Swaps in a minibinder against a bacterial DUF2508 domain-containing protein

The target is a DUF2508 domain-containing protein from bacteria.

Target sequence: MKKRKTSVNYEEKYLLSELKSTRNALAAAYSNFDYALDPYLIDSSIYELNSVQKRYMFLLERAKESNVEIPAEML

Starting binder sequence: DRDEAEARRFFRRVLRRYFEILEAFRNGEISQAEAEEMLDDLAEEVIRRARENPAVRRFLPIVRGLFALFRLLDYLQ

Computed backbone of the complex, before any changes:
């Protein structure tokens, strides 16, 4: 039988960890686009920006639905 | 390609402007209504530039996402 989860919410911990990781990935994706000079890399970076942005939005929506309090530095 | 390079430069300018508006709003320097008006003006500029330079169109989904992100961040406050 699993222990009580009210003081340690695994979904909340996962969401906050993923939000931080994804926000950092978004900043990195912007930087990659900014520095890309090769047309193939530029195309790749645009797809990456789209993908990471959508994942960040998804995680924010999940946090909203779950009433997870998000630290300002993750926004 | 000249059009592609121009589109990239324009998109970089759009990103800078977006984050300037977002920061001003979060710092209380402008109201939500002022921020939305500025973002609407920015969106109109993007649409106009996309008609002039088709290479800009590939950035439209990213720009749409930024505006949706603003509304979500505002809601979460």
């Amino acid at each position: 039988m699993k222990k009580r989860k009210t003081s340690v919410n695994y979904e909340e911990k996962y969401l906050l960890s993923e939000l931080k990781s994804t926000r950092n990935a978004l900043a990195a994706a912007y930087s990659n686009f900014d520095y890309a000079l090769d047309p193939y890399l530029i195309d790749s970076s645009i797809y990456e920006l789209n993908s990471v942005q959508k994942r960040y939005m998804f995680l924010l929506e999940r946090a909203k639905e779950s009433n997870v309090e998000i630290p300002a530095e993750m926004l | 390609d000249r059009d592609e390079a121009e589109a990239r430069r324009f998109f970089r300018r759009v990103l800078r402007r977006y984050f300037e508006i977002l920061e001003a709003f979060r710092n209380g320097e402008i109201s939500q209504a002022e921020a939305e008006e500025m973002l609407d003006d920015l969106a109109e500029e993007v649409i106009r530039r996309a008609r002039e330079n088709p290479a800009v169109r590939r950035f439209l989904p990213i720009v749409r996402g930024l505006f949706a992100l603003f509304r979500l961040l505002d809601y979460l406050q």

Every structure and outcome here reflects a computed view of the interface, and none is a laboratory measurement.

Round 1. What is the effect of isoleucine in place of Ala68, on the binder's third helix?

Result: Predicted binding is essentially unchanged. Alanine only grazes the target's Met57, whereas isoleucine rests against it, but the extra nonpolar contact brings no evident benefit. The starting design remains the baseline, the best design so far.

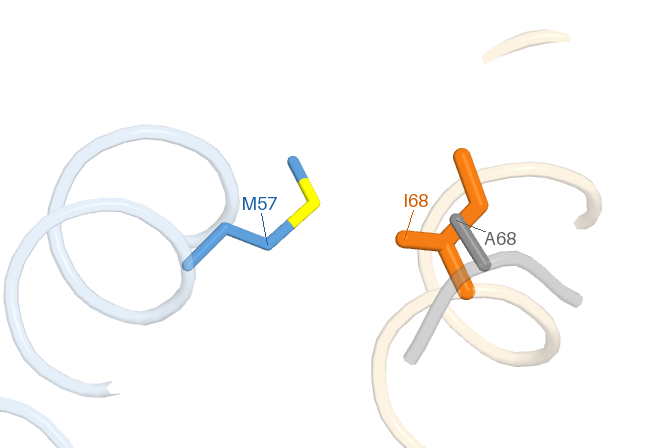
Isoleucine in place of the binder's Ala68 beside the target's Met57, with the old side chain in gray, the new one in orange and the target in blue. The close-ups each come from a single predicted structure, whose polar contacts are dashed; the text follows the consensus of the predictions, so the two can differ.

Round 2. How does the binder fare with threonine in place of Arg26 on its first helix, plus isoleucine in place of Arg58 and tryptophan in place of Ile62 on its third?

Result: Predicted affinity decreases sharply. In the baseline, Arg26 leans on the target's Leu75, Arg58 forms a salt bridge with the target's Asp43, and Ile62 sits against the target's Leu49 and Asn50. The variant cannot be placed reliably. A lost charge pair or a crowded tryptophan ring could be responsible, but the swaps cannot be judged separately.

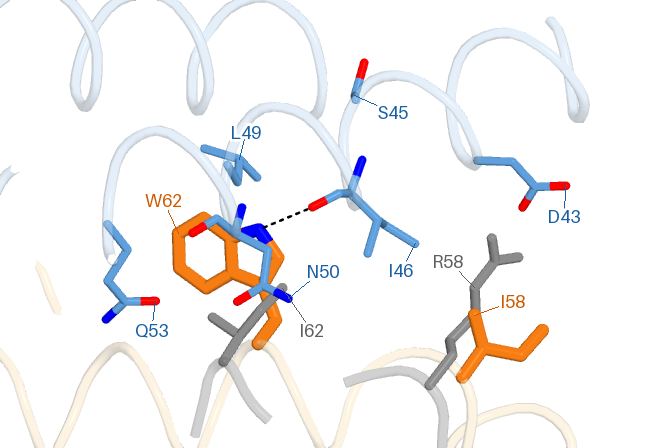
Tryptophan in place of Ile62 and isoleucine in place of Arg58, near the target's Asp43, Ile46, Leu49, Asn50 and Gln53.

Round 3. What happens with serine in place of Arg12 on the binder's first helix and valine in place of Leu69 on its third?

Result: The predicted effect is negative. Arg12 pairs with the charge of the target's Asp34 and hydrogen bonds to its backbone, while Leu69 lies against the target's Tyr56 and Met57. Both replacements are shorter and may fail to reach these partners, although the variant's position is too uncertain to confirm this.

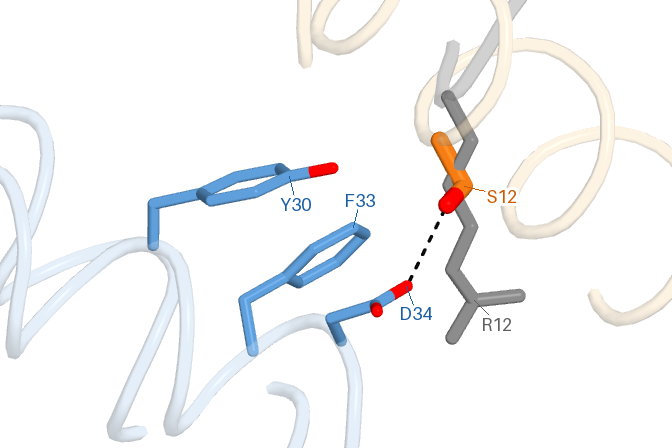
Serine in place of Arg12, with the target's Tyr30, Phe33 and Asp34.

Round 4. What follows from alanine in place of Tyr75, near the end of the binder's third helix?

Result: The predicted effect is neutral, and the swap is not kept. Tyrosine rests on the target's Lys64, while alanine finds no lasting partner. That contact appears to be dispensable.

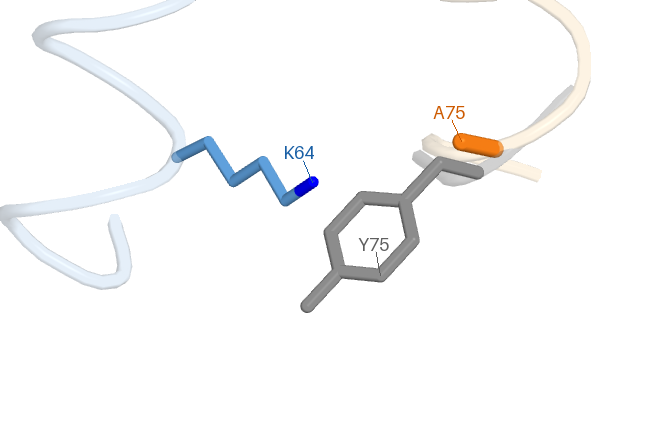
Alanine in place of Tyr75, with the target's Lys64.

Round 5. Suppose the binder has tyrosine in place of Phe11, isoleucine in place of Arg58 and glutamine in place of Tyr75. How does it compare?

Result: Predicted binding is reduced, and no dependable arrangement of the complex emerges. Phe11, on the first helix, normally meets the target's Phe33, where an added hydroxyl might be awkward to bury. Isoleucine cannot reproduce the salt bridge from Arg58 to the target's Asp43. Round 4 makes the loss of Tyr75 a less likely cause.

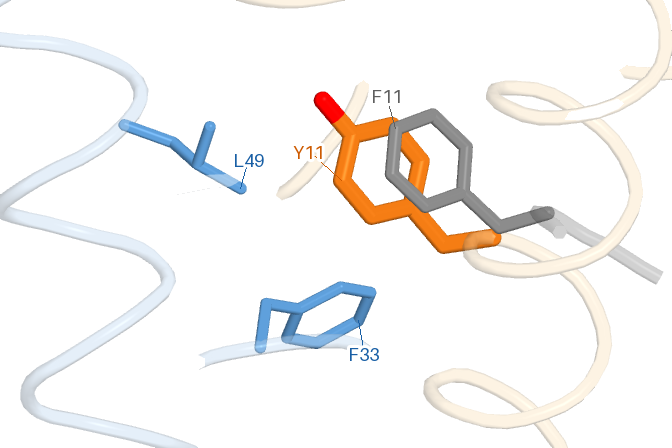
Tyrosine in place of Phe11, with the target's Phe33 and Leu49.

Round 6. What does serine in place of the binder's Ile62 do?

Result: Predicted affinity decreases. Isoleucine fits against the target's Leu49 and Asn50, and its backbone hydrogen bonds to the target's Gln53. The variant has no trustworthy placement, but a small polar side chain probably leaves this patch poorly filled.

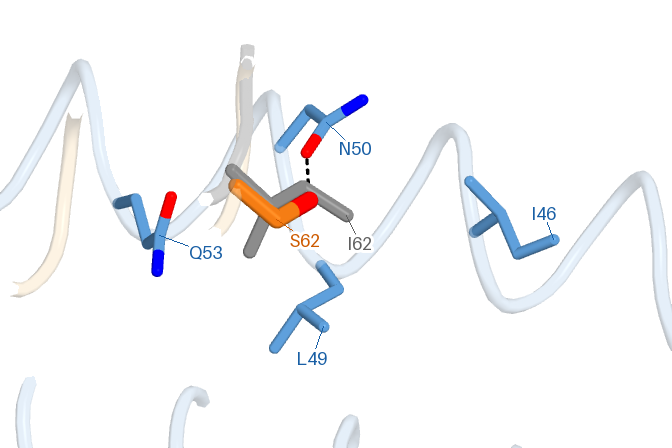
Serine in place of Ile62, with the target's Ile46, Leu49, Asn50 and Gln53.

Round 7. What comes of tryptophan in place of Phe59 and isoleucine in place of Leu72, both on the binder's third helix?

Result: Predicted affinity stays about level, so the baseline stands. Tryptophan keeps phenylalanine's contacts with the target's Phe33 and Ile46 and also reaches its Ile42. Isoleucine, like leucine, meets the target's Met57, Leu60 and Glu61. Preserving aromatic character at one site and aliphatic character at the other seems to be tolerated.

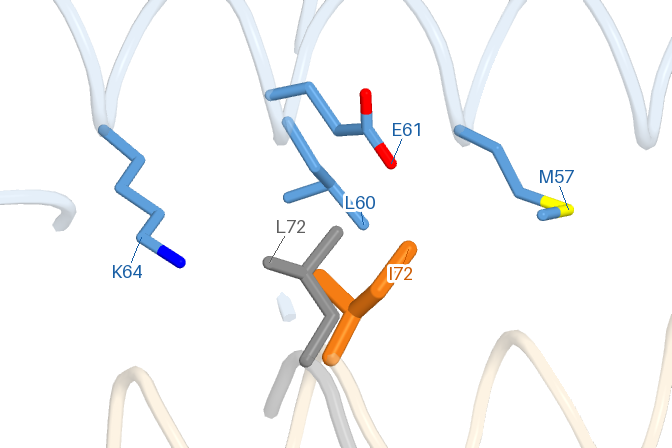
Isoleucine in place of Leu72, with the target's Met57, Leu60, Glu61 and Lys64.

Round 8. How does valine in place of the binder's Ala68 compare?

Result: Predicted binding is about the same, and alanine stays. Valine makes fuller contact with the target's Met57, and the binder's Leu69 now touches the target's Gln53. As in round 1, more bulk at position 68 seems to add little.

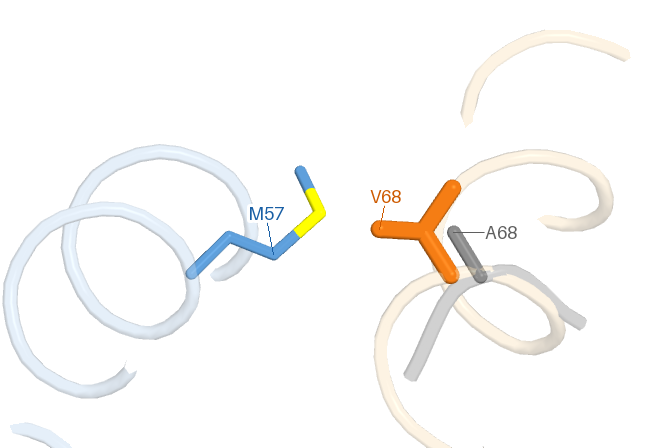
Valine in place of Ala68, with the target's Met57.

Round 9. What happens with asparagine in place of Leu66 and tyrosine in place of Leu69, midway along the binder's third helix?

Result: The pair has a negative predicted effect and leaves the binding geometry uncertain. In the baseline, Leu66 only brushes the target's Gln53, while Leu69 meets its Tyr56 and Met57. Tyrosine may be too large for that space, or polar asparagine may unsettle the helix.

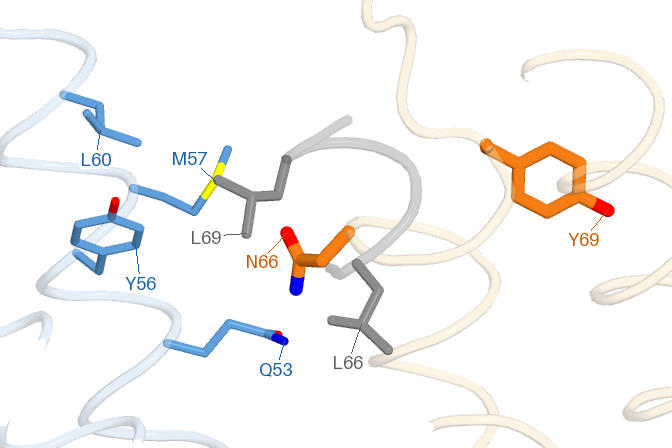
Tyrosine in place of Leu69 and asparagine in place of Leu66, overlaid on the baseline's pose beside the target's Gln53, Tyr56, Met57 and Leu60.

Round 10. What if the binder carries histidine in place of Phe59 and asparagine in place of Leu72?

Result: Predicted binding is greatly reduced, with no reliable fit to the target. The original residues cover largely nonpolar target surface, Phe33 and Ile46 for the first and Met57 and Leu60 for the second. The contrast with round 7 suggests that at least one of these positions copes badly with a smaller, more polar side chain.

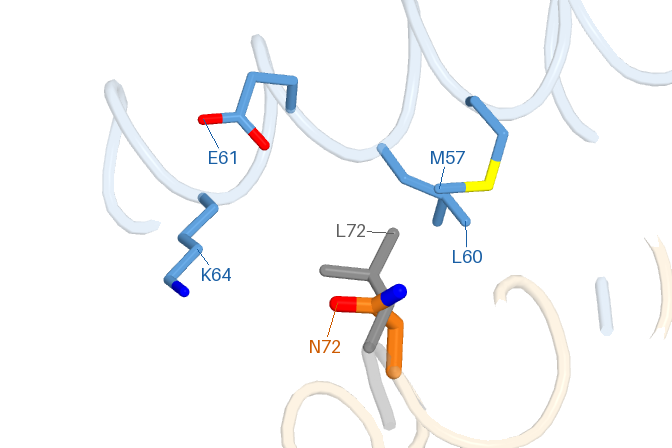
Asparagine in place of Leu72, with the target's Met57, Leu60, Glu61 and Lys64.

Round 11. How does the binder respond to methionine in place of Arg26 and arginine in place of Ile62?

Result: The predicted effect is strongly negative. The complex is too uncertain to show whether methionine keeps Arg26's contact with the target's Leu75. A long, charged arginine plausibly suits the site by the target's Leu49 less well than isoleucine does, though either swap could contribute.

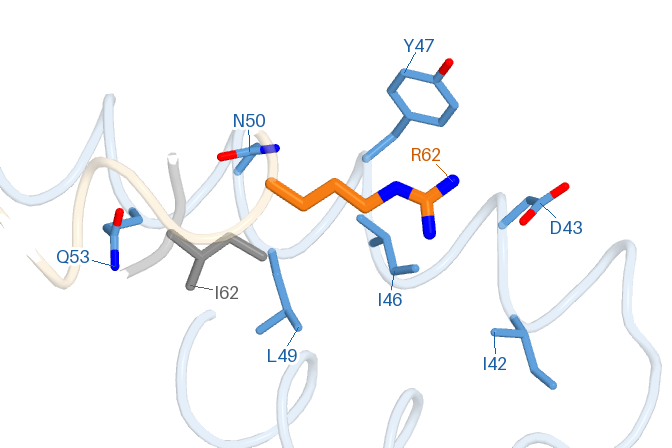
Arginine in place of Ile62, overlaid on the baseline's pose near the target's Asp43, Ile46, Leu49, Asn50 and Gln53.

Round 12. What is the outcome of methionine in place of Arg8, glutamate in place of Pro61 and alanine in place of Leu66 in the binder?

Result: Predicted affinity decreases. Arg8, on the first helix, lies across the target's Phe33 and Ile42. On the third, Pro61 skims the target's Asn50 and Gln53, and Leu66 also skims that glutamine. With no credible placement for the variant, the contacts do not reveal which loss matters.

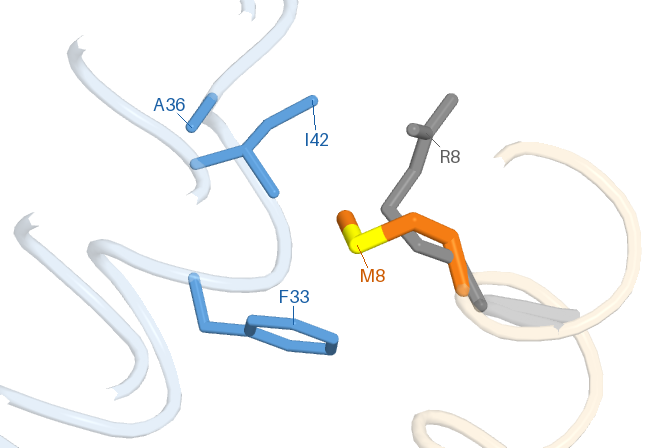
Methionine in place of Arg8, with the target's Phe33, Ala36 and Ile42.

Round 13. What does isoleucine in place of the binder's Leu69 do?

Result: Predicted binding is greatly improved, and this design becomes the baseline. Isoleucine retains the contacts with the target's Tyr56 and Met57 and adds its Gln53 and Leu60. Farther along, the binder's Leu76 gains the target's Ala63. Leucine and isoleucine are the same size, so the benefit probably comes from shape, with branching nearer the backbone fitting the target helix more closely.

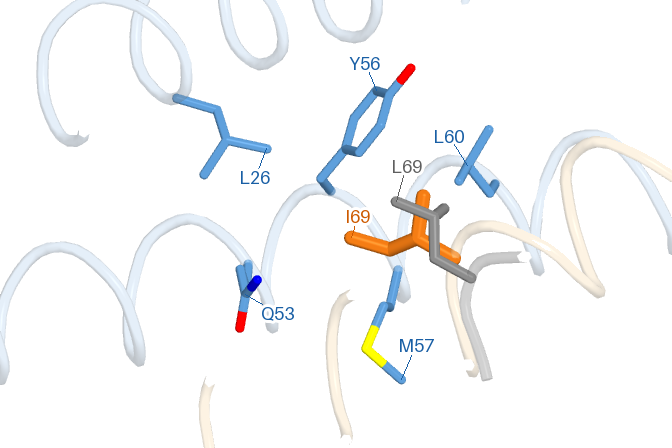
Isoleucine in place of Leu69, with the target's Leu26, Gln53, Tyr56, Met57 and Leu60.

Round 14. What about valine in place of the binder's Ile69?

Result: Predicted affinity decreases steeply, so isoleucine stays. Valine still meets the target's Tyr56 and Met57 but loses its Gln53 and Leu60. It branches like isoleucine yet is one carbon smaller, which suggests that this site needs reach as well as branching.

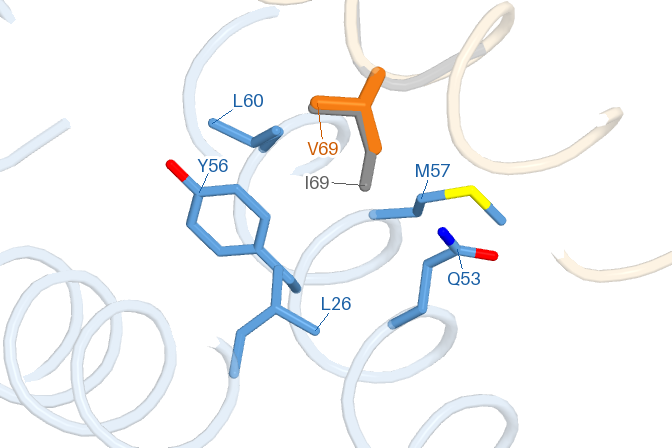
Valine in place of Ile69, with the target's Leu26, Gln53, Tyr56, Met57 and Leu60.

Round 15. How does the binder fare with lysine in place of Arg58 and tyrosine in place of Phe59?

Result: The predicted effect is positive, and both swaps enter the baseline. Lysine stays against the target's Ile46, although arginine's salt bridge to the target's Asp43 is missing in this model. Tyrosine covers the target's Phe33 and Ile46 just as phenylalanine does. Positive charge and an aromatic ring are preserved, but the contacts do not explain the gain.

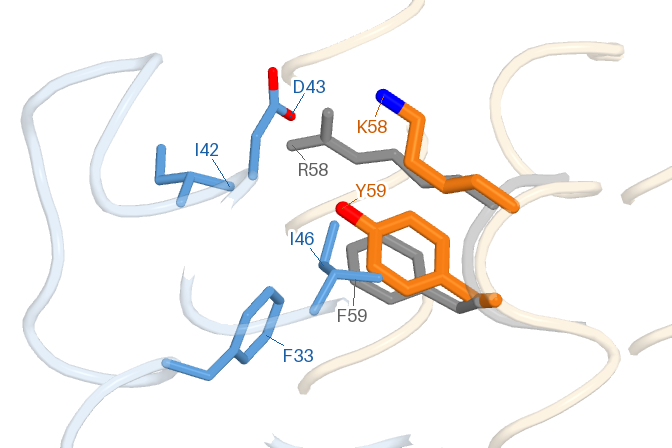
Tyrosine in place of Phe59 and lysine in place of Arg58, with the target's Phe33, Ile42, Asp43 and Ile46.

Round 16. What follows from histidine in place of the binder's Ile62?

Result: Predicted binding is much reduced. In this baseline, isoleucine nestles among the target's Ile46, Leu49 and Asn50, whereas the variant has no well-defined position. A flat, polar ring is probably a poor substitute for a branched hydrocarbon, in keeping with the serine result in round 6.

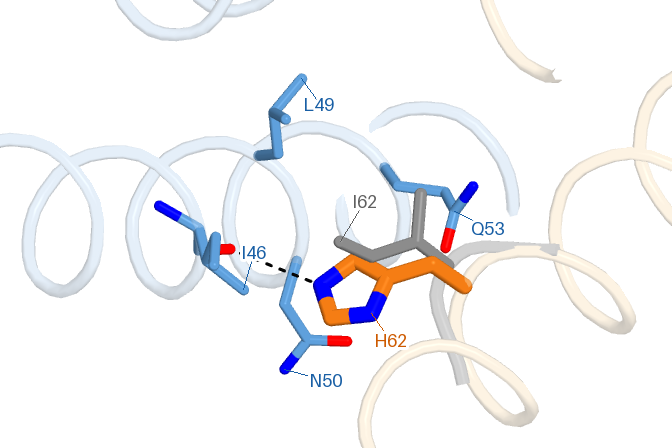
Histidine in place of Ile62, with the target's Ile46, Leu49, Asn50 and Gln53.

Round 17. What happens when the binder has serine in place of Asp1, lysine in place of Arg12 and asparagine in place of Gly65?

Result: Predicted affinity increases, and all three swaps are carried forward. Gly65, on the third helix, hardly reaches the target's Gln53 and Met57. Asparagine rests on both and hydrogen bonds to the target's Asn50 and Gln53, whose amides are natural partners for its own. Lysine gives up arginine's salt bridge with the target's Asp34 and hydrogen bond to the Phe33 backbone, but still touches both residues and bonds to the Asp34 backbone. The binder's Arg8 meanwhile gains hydrogen bonds to the target backbone at Asp34 and Ala36. Position 1, in a loop, has no steady partner either way. The new hydrogen bonds may explain the gain, but no swap is tested alone.

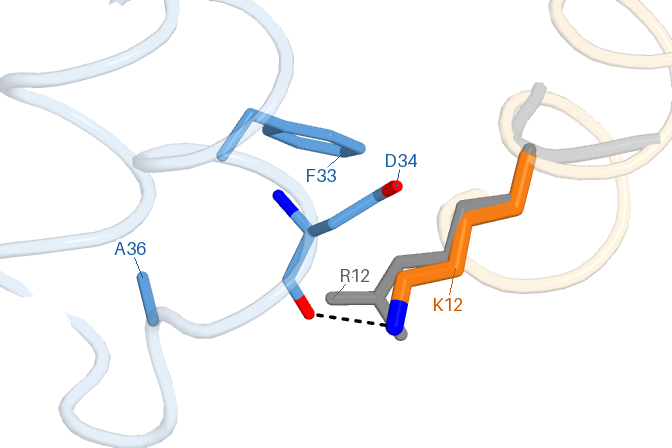
Lysine in place of Arg12, with the target's Phe33, Asp34 and Ala36.

Round 18. What comes of aspartate in place of Arg8, glutamine in place of Leu15 and alanine in place of Tyr59 in the binder?

Result: There is a large negative predicted effect, and the variant cannot be positioned with confidence. All three original residues touch the target's Phe33. Arg8 also bonds to the nearby target backbone, Leu15 on the first helix meets the target's Tyr30, and Tyr59 meets the target's Ile46. The swaps probably strip away much of this cover, and aspartate may repel the target's Asp34.

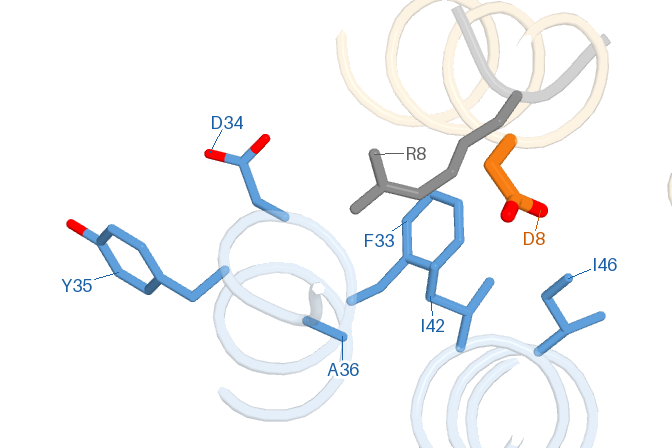
Aspartate in place of Arg8, near the target's Phe33, Asp34, Ala36 and Ile42.

Round 19. What is the effect of isoleucine in place of Leu15 and threonine in place of Ile69 in the binder?

Result: Predicted affinity decreases markedly, and neither swap is kept. Position 15 holds on to the target's Tyr30 but loses its Phe33. Threonine still meets the target's Tyr56 and hydrogen bonds to its Gln53, but lacks isoleucine's close fit against Gln53 and Met57. The binder's Ile62 also loses the target's Ile46 and the bond to Gln53, and Asn65 loses its bond to the target's Asn50. Round 14 suggests that a smaller residue at position 69 accounts for at least part of the drop.

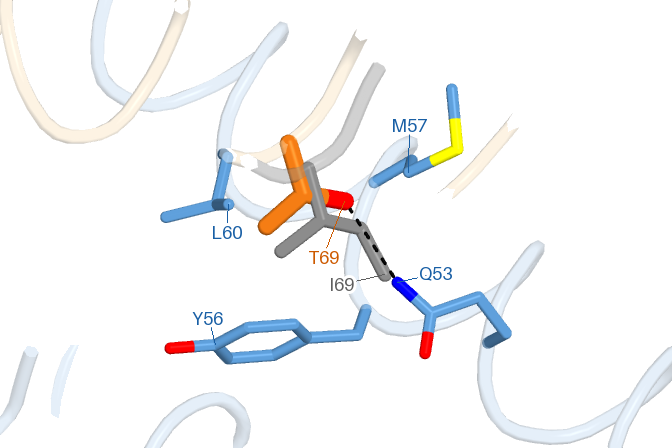
Threonine in place of Ile69, with the target's Gln53, Tyr56, Met57 and Leu60.

The best design overall comes from round 17, with predicted binding greatly improved over the start. It carries Ser1, Lys12, Lys58, Tyr59, Asn65 and Ile69, and its interface is modelled with confidence.

Final binder sequence: SRDEAEARRFFKRVLRRYFEILEAFRNGEISQAEAEEMLDDLAEEVIRRARENPAVRKYLPIVRNLFAIFRLLDYLQ

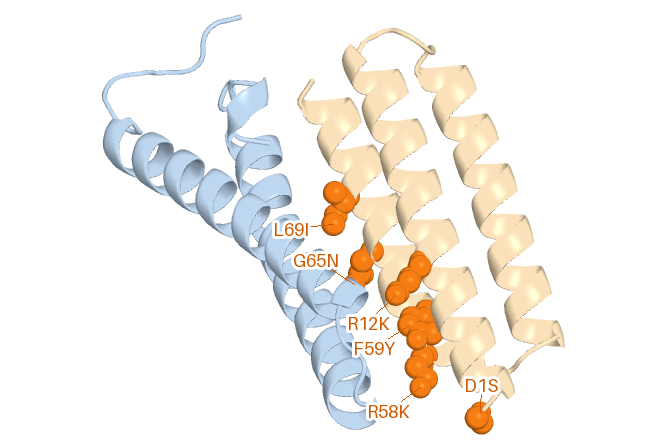
The whole final complex, with the target in pale blue, the binder in pale orange and the side chains that differ from the start as orange spheres.

Against this target, the predictions favor a third helix with closely fitted nonpolar side chains. The clearest preferences are isoleucine at binder position 62, against the target's Ile46, Leu49 and Asn50, and isoleucine at 69, against its Gln53, Tyr56 and Met57. The better designs also keep a large aromatic residue at 59 and an aliphatic one at 72. Asparagine at 65 supplies hydrogen bonds, though its support comes from a combined change.

On the first helix, the favored design surrounds the target's Phe33 with the binder's Arg8, Phe11, Lys12 and Leu15. It keeps positive side chains at binder positions 8 and 12, near the target's Asp34, and at 58, where lysine does form a salt bridge with the target's Asp43 in the final model. These preferences also rest on grouped swaps.

Extra bulk at binder position 68 and the ring at 75 make little predicted difference. The predictions argue against polar residues at 62 and shorter ones at 69 and, less directly, against oversized side chains at either site or small or strongly polar replacements at 59 and 72.